Scientist: The target is a DUF167 domain protein from Talaromyces sect. Talaromyces: MNEVPKLLRLKSVVHKHSKTLYTLLIRCHVTPGSRGFQGIKQIHNEQVYVHVGSEPRKGEANTAVARVLSEVLGFPKSDVIIVGKQRVKIGQVTGVDIGKLSEEEYISKVRQKLVDACFGKPQE

The starting nanobody, numbered sequentially along its chain, is: QVQLQESGGGLVEAGGSLRLSCLGSGLFSSLDLMGWFRQAPGKEREFVASINLNDGSTNYADSVKGRFTISRDNAKNTVYLQMSSLKPEDTAVYYCAGKDSDGSSVWGQGTQVTVSS

Computed backbone of the complex, before any changes:
Amino acid sequence: MNEVPKLLRLKSVVHKHSKTLYTLLIRCHVTPGSRGFQGIKQIHNEQVYVHVGSEPRKGEANTAVARVLSEVLGFPKSDVIIVGKQRVKIGQVTGVDIGKLSEEEYISKVRQKLVDACFGKPQE
Amino acid sequence: QVQLQESGGGLVEAGGSLRLSCLGSGLFSSLDLMGWFRQAPGKEREFVASINLNDGSTNYADSVKGRFTISRDNAKNTVYLQMSSLKPEDTAVYYCAGKDSDGSSVWGQGTQVTVSS
Repeated sequence: MNEVPKLLRLKSVVHKHSKTLYTLLIRCHVTPGSRGFQGIKQIHNEQVYVHVGSEPRKGEANTAVARVLSEVLGFPKSDVIIVGKQRVKIGQVTGVDIGKLSEEEYISKVRQKLVDACFGKPQE
Repeated sequence: QVQLQESGGGLVEAGGSLRLSCLGSGLFSSLDLMGWFRQAPGKEREFVASINLNDGSTNYADSVKGRFTISRDNAKNTVYLQMSSLKPEDTAVYYCAGKDSDGSSVWGQGTQVTVSS
């Protein structure tokens, strides 16, 4: 039986008549202290690998990861929280409105944005 | 510096197959990650598939899982995208991209794939 945790999950949080808001959960592998590349390095083993700069203080790596996710996914930074003290952390994005998409369709769009960020933008 | 060139695009009927190739020149061995993206006219670029050149692990967009396979040939500095069960919505310019070990990215110029109904 393969019980690999998922890279991305949605949890419904608030129901207002016919509207549901979600929390998006993102499994992250965080490498602090990167002197070269900073950003989304790759997606591997259902985790997004995030490299952030050299930060000697506690919690600064989490703040940097939240900024990267906010910029890559287009969410307000205040909605992005990094939880966990192990190398694998959970990014939480609160208040997500998926519109008319299914949860599966929305998750697919988020995965694509993360993969796009691995490669950067075309030179044009 | 690595340069990438796609080939293998063309016109194919729905249900058909094509294999795209991405040939790397220069320091191909310095790449950690390769991928395929596509862009249809008037739409945003969309991820298709990726392969980690160090461990071989792959990722696929949900829209292509089970139909497309990314693979590599280390001896030829080439990454392939085998496309099967093609649909008209697969019509796009397909781009190969690579990520160097220093974190920089390189992109090919694209190859057109047209799937007729």

Colleague: The structures and binding effects are all computed rather than measured, and may be mistaken.

Scientist: What's Met34Leu + Asp55Thr, in the binder's CDR1 and CDR2 loops, likely to do to binding?

Colleague: Likely diminish it, so the start remains our baseline. Neither design has a reliable placement on the target, so contacts can't explain why.

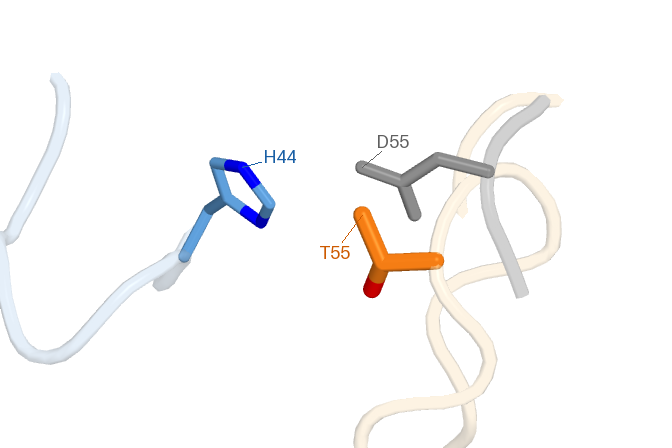
Asp55Thr with target His44, showing the old side chain in gray, the new in orange and the target in blue. Here and below, any dashes link polar atoms that lie close in one sampled model; the text goes by what most predictions agree on, which may be fewer bonds.

Scientist: Does Leu33Ile + Gly35Leu + Ser105Val, in CDR1 and CDR3, bind more tightly or more loosely?

Colleague: More loosely, by prediction, and still without a settled orientation. We keep the start.

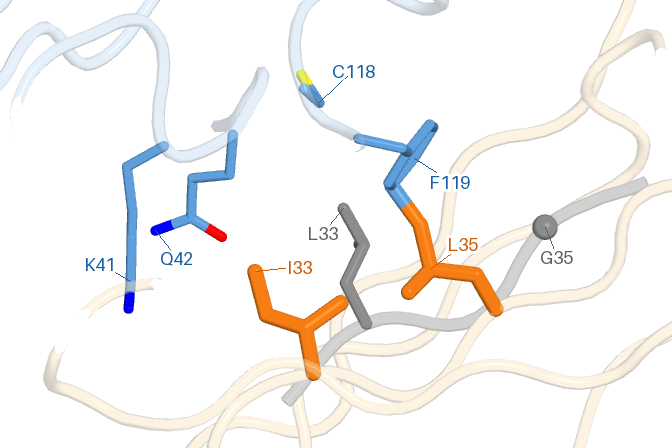
Leu33Ile + Gly35Leu with target Lys41, Gln42, Cys118 and Phe119.

Scientist: Would Ser57Glu + Ala97Tyr + Gly98Ser, enlarging residues in CDR2 and CDR3, help or hurt?

Colleague: It's predicted to hurt, so it's dropped. There are no trustworthy contacts to interpret.

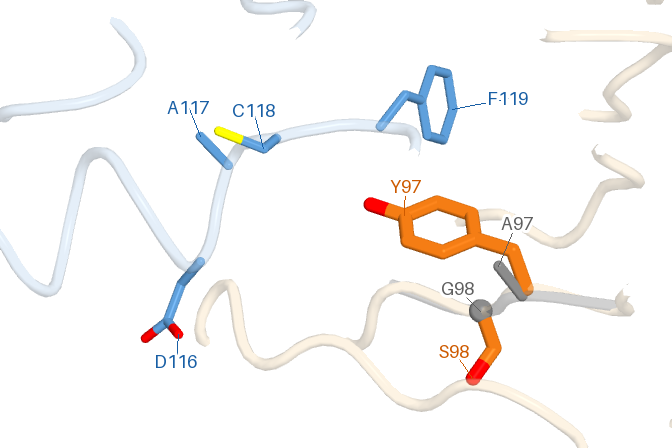
Ala97Tyr + Gly98Ser with target Asp116 through Phe119, the old binder overlaid on the new pose.

Scientist: Would Asn52Ile + Asp55Glu, both in CDR2, hurt how the binder sticks?

Colleague: No, likely no real effect. Its placement stays uncertain, and the baseline stands.

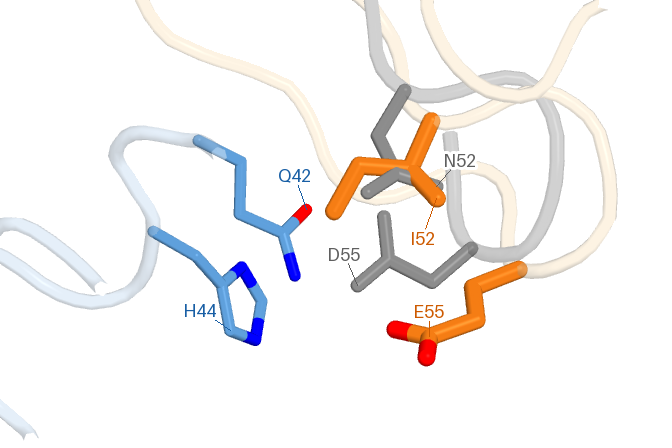
Asn52Ile + Asp55Glu with target Gln42 and His44.

Scientist: Up, down or flat: binding after Ala97Asp + Lys99Val, which makes CDR3 more negative?

Colleague: Down, in the prediction, with no dependable structure to say why. Neither change is kept.

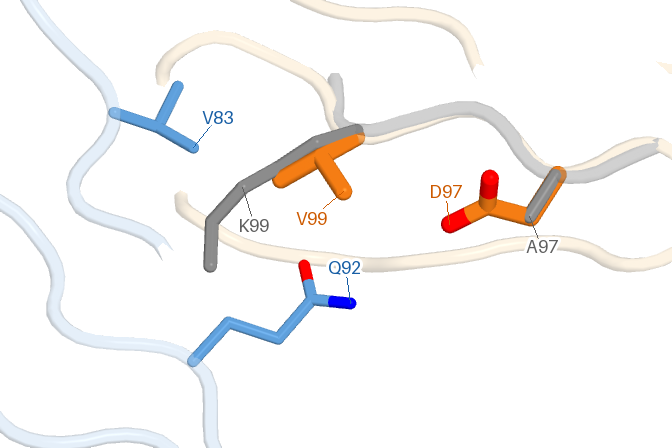
Ala97Asp + Lys99Val with target Val83 and Gln92, the old binder overlaid on the new pose.

Scientist: What's Asp32Glu + Asn59Phe likely to do? These CDR1 and CDR2 residues have no established partners.

Colleague: Likely enhance binding, and this becomes the baseline. The binder now docks convincingly: Glu32 forms a salt bridge with target Lys41, and Phe59 rests against target Ile43, Arg111 and Val115. The longer acid may reach the lysine more easily while the ring covers a largely nonpolar patch, but this step can't separate their contributions.

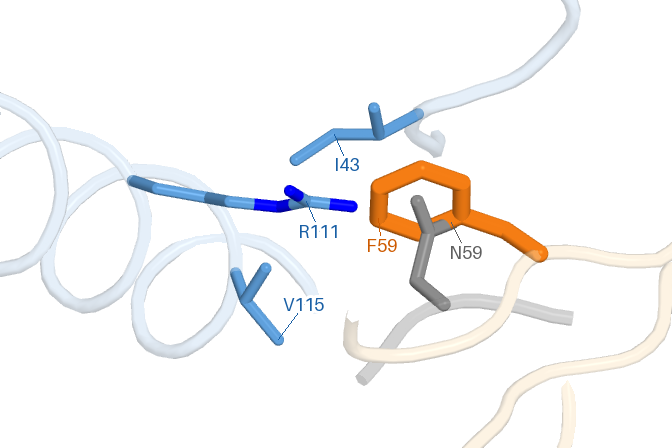
Asn59Phe with target Ile43, Arg111 and Val115.

Scientist: Glu32Ile + Phe59Arg + Ser101Ala replaces both those residues, plus a CDR3 serine grazing target Gly36, Phe37 and Lys41. Tighter or looser?

Colleague: Looser, as modelled, so the baseline holds. The docking becomes uncertain again. Isoleucine can't form the salt bridge, and the new arginine may be repelled by target Arg111.

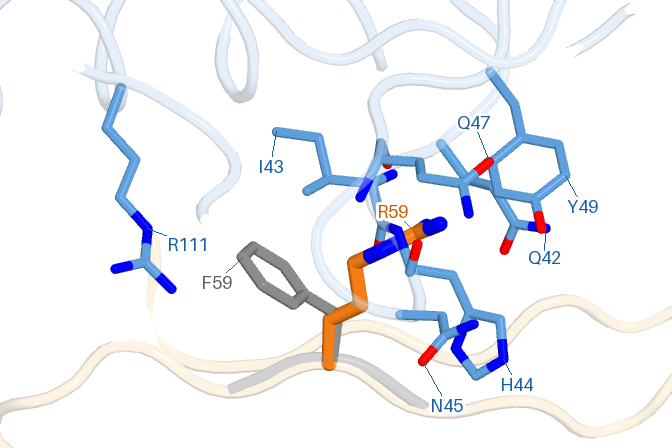
Phe59Arg overlaid on the earlier pose, with target residues including Ile43, His44 and Arg111.

Scientist: Would Leu33Tyr + Gly35Leu + Asn52Asp help or hurt? Binder Leu33 lies against target Gln42 and Phe119, while Gly35 just brushes that phenylalanine and Asn52 that glutamine.

Colleague: Neither, really, by prediction, so it isn't adopted. The binder shifts: Tyr33 meets target Gln42 and His44, Leu35 meets target Phe119, and Asp52 skims target His44. New contacts elsewhere, including a salt bridge from binder Asp62 to target Lys6, may offset losing the Glu32 bridge and binder Phe47's hold on target Gln112 and Val115.

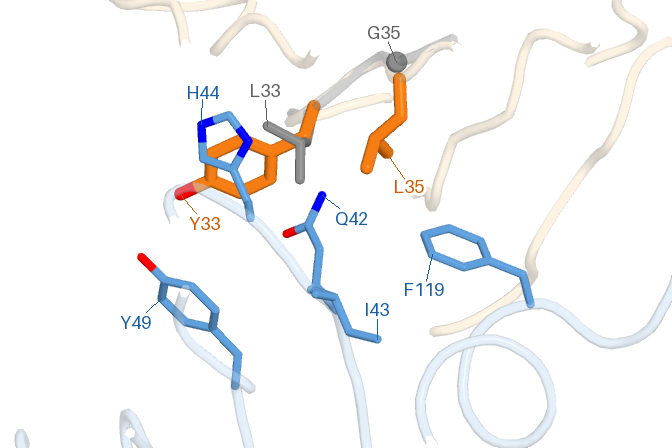
Leu33Tyr + Gly35Leu with target residues including Gln42, His44 and Phe119, the old binder overlaid on the new pose.

Scientist: Would Asn52Val + Ala97Leu hurt? Binder Asn52 lightly touches target Gln42, and Ala97 sits against target Phe119.

Colleague: Yes, it's predicted to hurt badly, so it's discarded. No clear binding arrangement survives. Leucine may be too bulky beside target Phe119, though losing the polar asparagine could also matter.

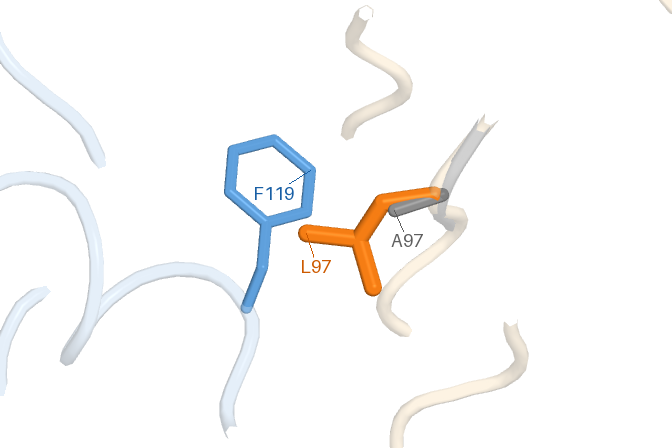
Ala97Leu overlaid on the earlier pose, with target Phe119.

Scientist: Up, down or flat after Lys99Arg + Ser104Lys in CDR3? Lys99 contacts target Phe37 and Cys118 and hydrogen-bonds to the target backbone at Ile40 and Cys118. Ser104 has no consistent partner.

Colleague: Sharply up, as computed, giving a new baseline. Arg99 lies against target Phe37, Lys41 and Phe119 and bonds to the backbone of Lys41 and Cys118, while Lys104 only grazes target Gln123. Arginine's broad, flat hydrogen-bonding group may suit these rings and backbone oxygens, although neither change is tested alone. The gain comes despite the nearby positive charge of target Lys41, and despite binder Arg45 losing contacts, including a salt bridge to target Asp116.

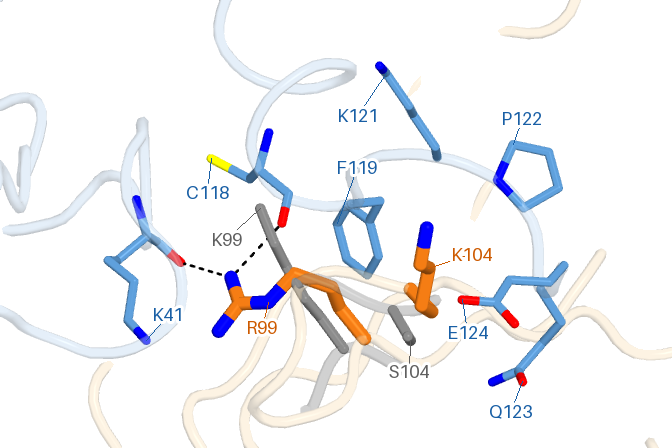
Lys99Arg + Ser104Lys with target residues including Lys41, Cys118, Phe119 and Gln123.

Scientist: What's Phe59His + Gly103Pro likely to do? Phe59 covers target Ile43, Arg111 and Val115, and CDR3's Gly103 skims target Phe37 and Gly120.

Colleague: Likely diminish binding greatly, so the baseline stays. Pro103 meets target Phe37, but His59 retains only target Ile43, and binder Asp62 loses its salt bridge to target Arg111. The smaller, more polar ring probably covers that patch poorly, and proline may also constrain CDR3.

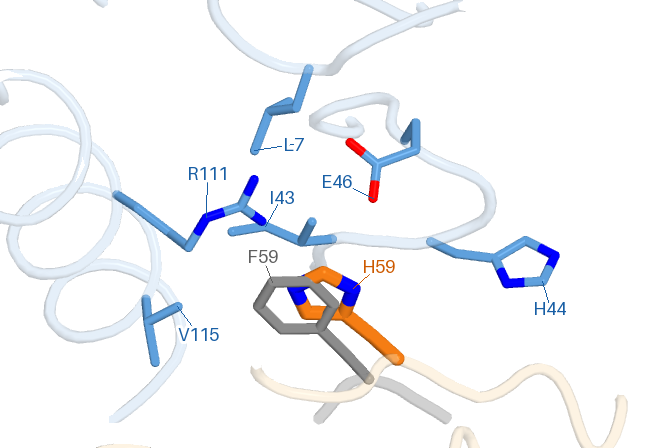
Phe59His with target residues including Ile43, Arg111 and Val115.

Scientist: Is Glu32Leu + Leu33Asp tighter or looser? In the baseline, Glu32 pairs with target Lys41, and Leu33 rests on target Cys118 and Phe119.

Colleague: Far looser, the prediction says, and it's rejected. The binder has no reliable placement. Swapping the acidic and greasy positions plausibly removes the lysine's partner while pushing a charge against a nonpolar surface.

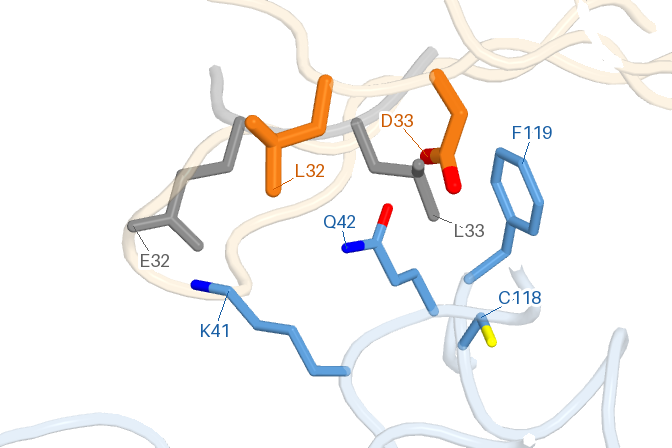
Glu32Leu + Leu33Asp with target Lys41, Gln42, Cys118 and Phe119.

Scientist: Would Ser57Asn + Asp102Leu + Gly103His help or hurt? Binder Ser57 contacts target His44. Asp102 and Gly103 brush target Phe37, the glycine also grazing target Gly120.

Colleague: It's expected to help, and all three carry forward. Asn57 adds a hydrogen bond to target His44. His103 leans on target Phe37 and bonds to the target backbone at Ile40 and Ala117, while Leu102 makes no lasting contact. Binder Asp55, Lys65 and Ser105 gain contacts with target Gln42, Glu46 and Phe119 respectively, though binder Phe47 and Arg99 lose some. The added polar bonds may explain the net gain.

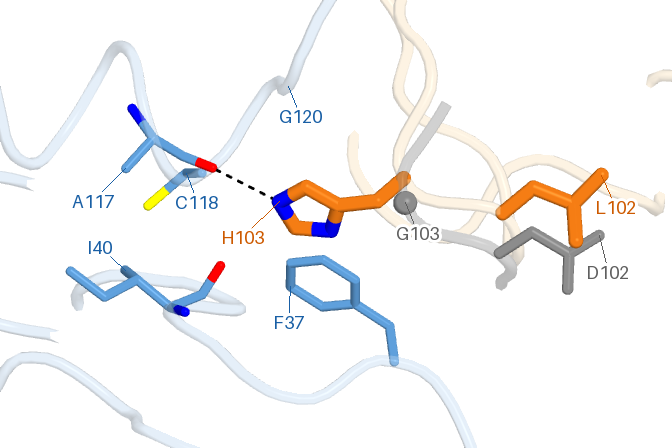
Asp102Leu + Gly103His with target residues including Phe37, Ile40 and Ala117.

Scientist: Would Leu33Val + Gly98Ala hurt? Leu33 still covers target Cys118 and Phe119, and binder Gly98 scarcely reaches the latter.

Colleague: Yes, it's predicted to hurt a lot, so we keep the baseline. Val33 holds target Phe119 but loses Cys118, and Ala98 has no stable partner. CDR2 also loses contacts with target Gln42 and His44. Valine may be too short, or the added methyl at 98 may disturb how the loops sit.

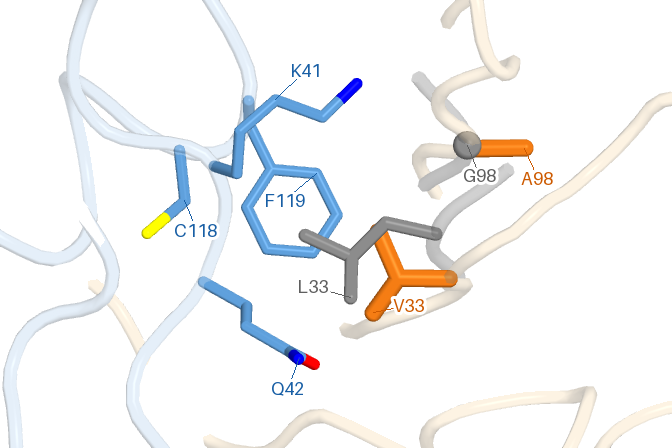
Leu33Val + Gly98Ala with target Lys41, Gln42, Cys118 and Phe119.

Scientist: Up, down or flat after Asp55Asn + Ser101Tyr? Asp55 hydrogen-bonds to target Gln42, and Ser101 grazes target Phe37.

Colleague: Flat, by prediction, so neither is kept. Asn55 loses the bond and only brushes target Gln42, Tyr101 remains marginal, and binder His103 picks up target Cys118. That hydrogen bond seems dispensable, or its loss is compensated.

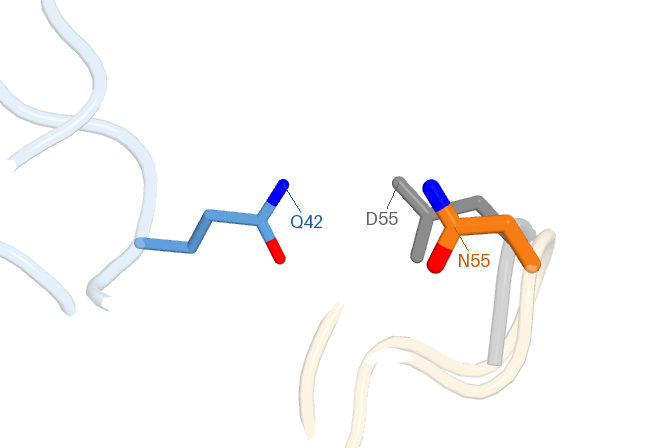
Asp55Asn with target Gln42.

Scientist: Which design is best overall?

Colleague: The one carrying Asp32Glu + Ser57Asn + Asn59Phe + Lys99Arg + Asp102Leu + Gly103His + Ser104Lys. It has a confidently modelled interface and is predicted to bind far better than the start: QVQLQESGGGLVEAGGSLRLSCLGSGLFSSLELMGWFRQAPGKEREFVASINLNDGNTFYADSVKGRFTISRDNAKNTVYLQMSSLKPEDTAVYYCAGRDSLHKSVWGQGTQVTVSS

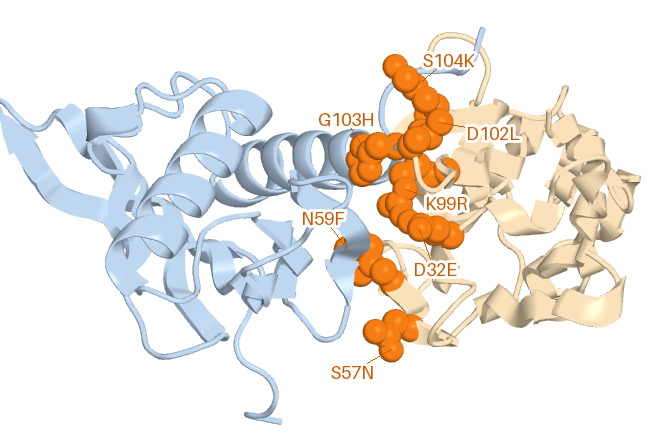
The final complex, with the target pale blue, the binder pale orange and side chains differing from the start as orange spheres.

Scientist: So what does this target want from a binder?

Colleague: The predictions favor covering two nonpolar patches: target Ile43 and Val115 with a hydrophobic ring at binder position 59, and target Cys118 and Phe119 with leucine at 33, alongside a small alanine at 97. Around them, they favor glutamate at 32 facing target Lys41, asparagine at 57 bonding to target His44, and arginine at 99 and histidine at 103 reaching the target backbone. Binder positions 55 and 101 look more tolerant.

Every step combines changes, so these individual preferences are inferences. With that caution, the predictions argue against arginine or histidine at 59, acidic or beta-branched residues at 33, greasy residues at 32, and enlarging the alanine at 97.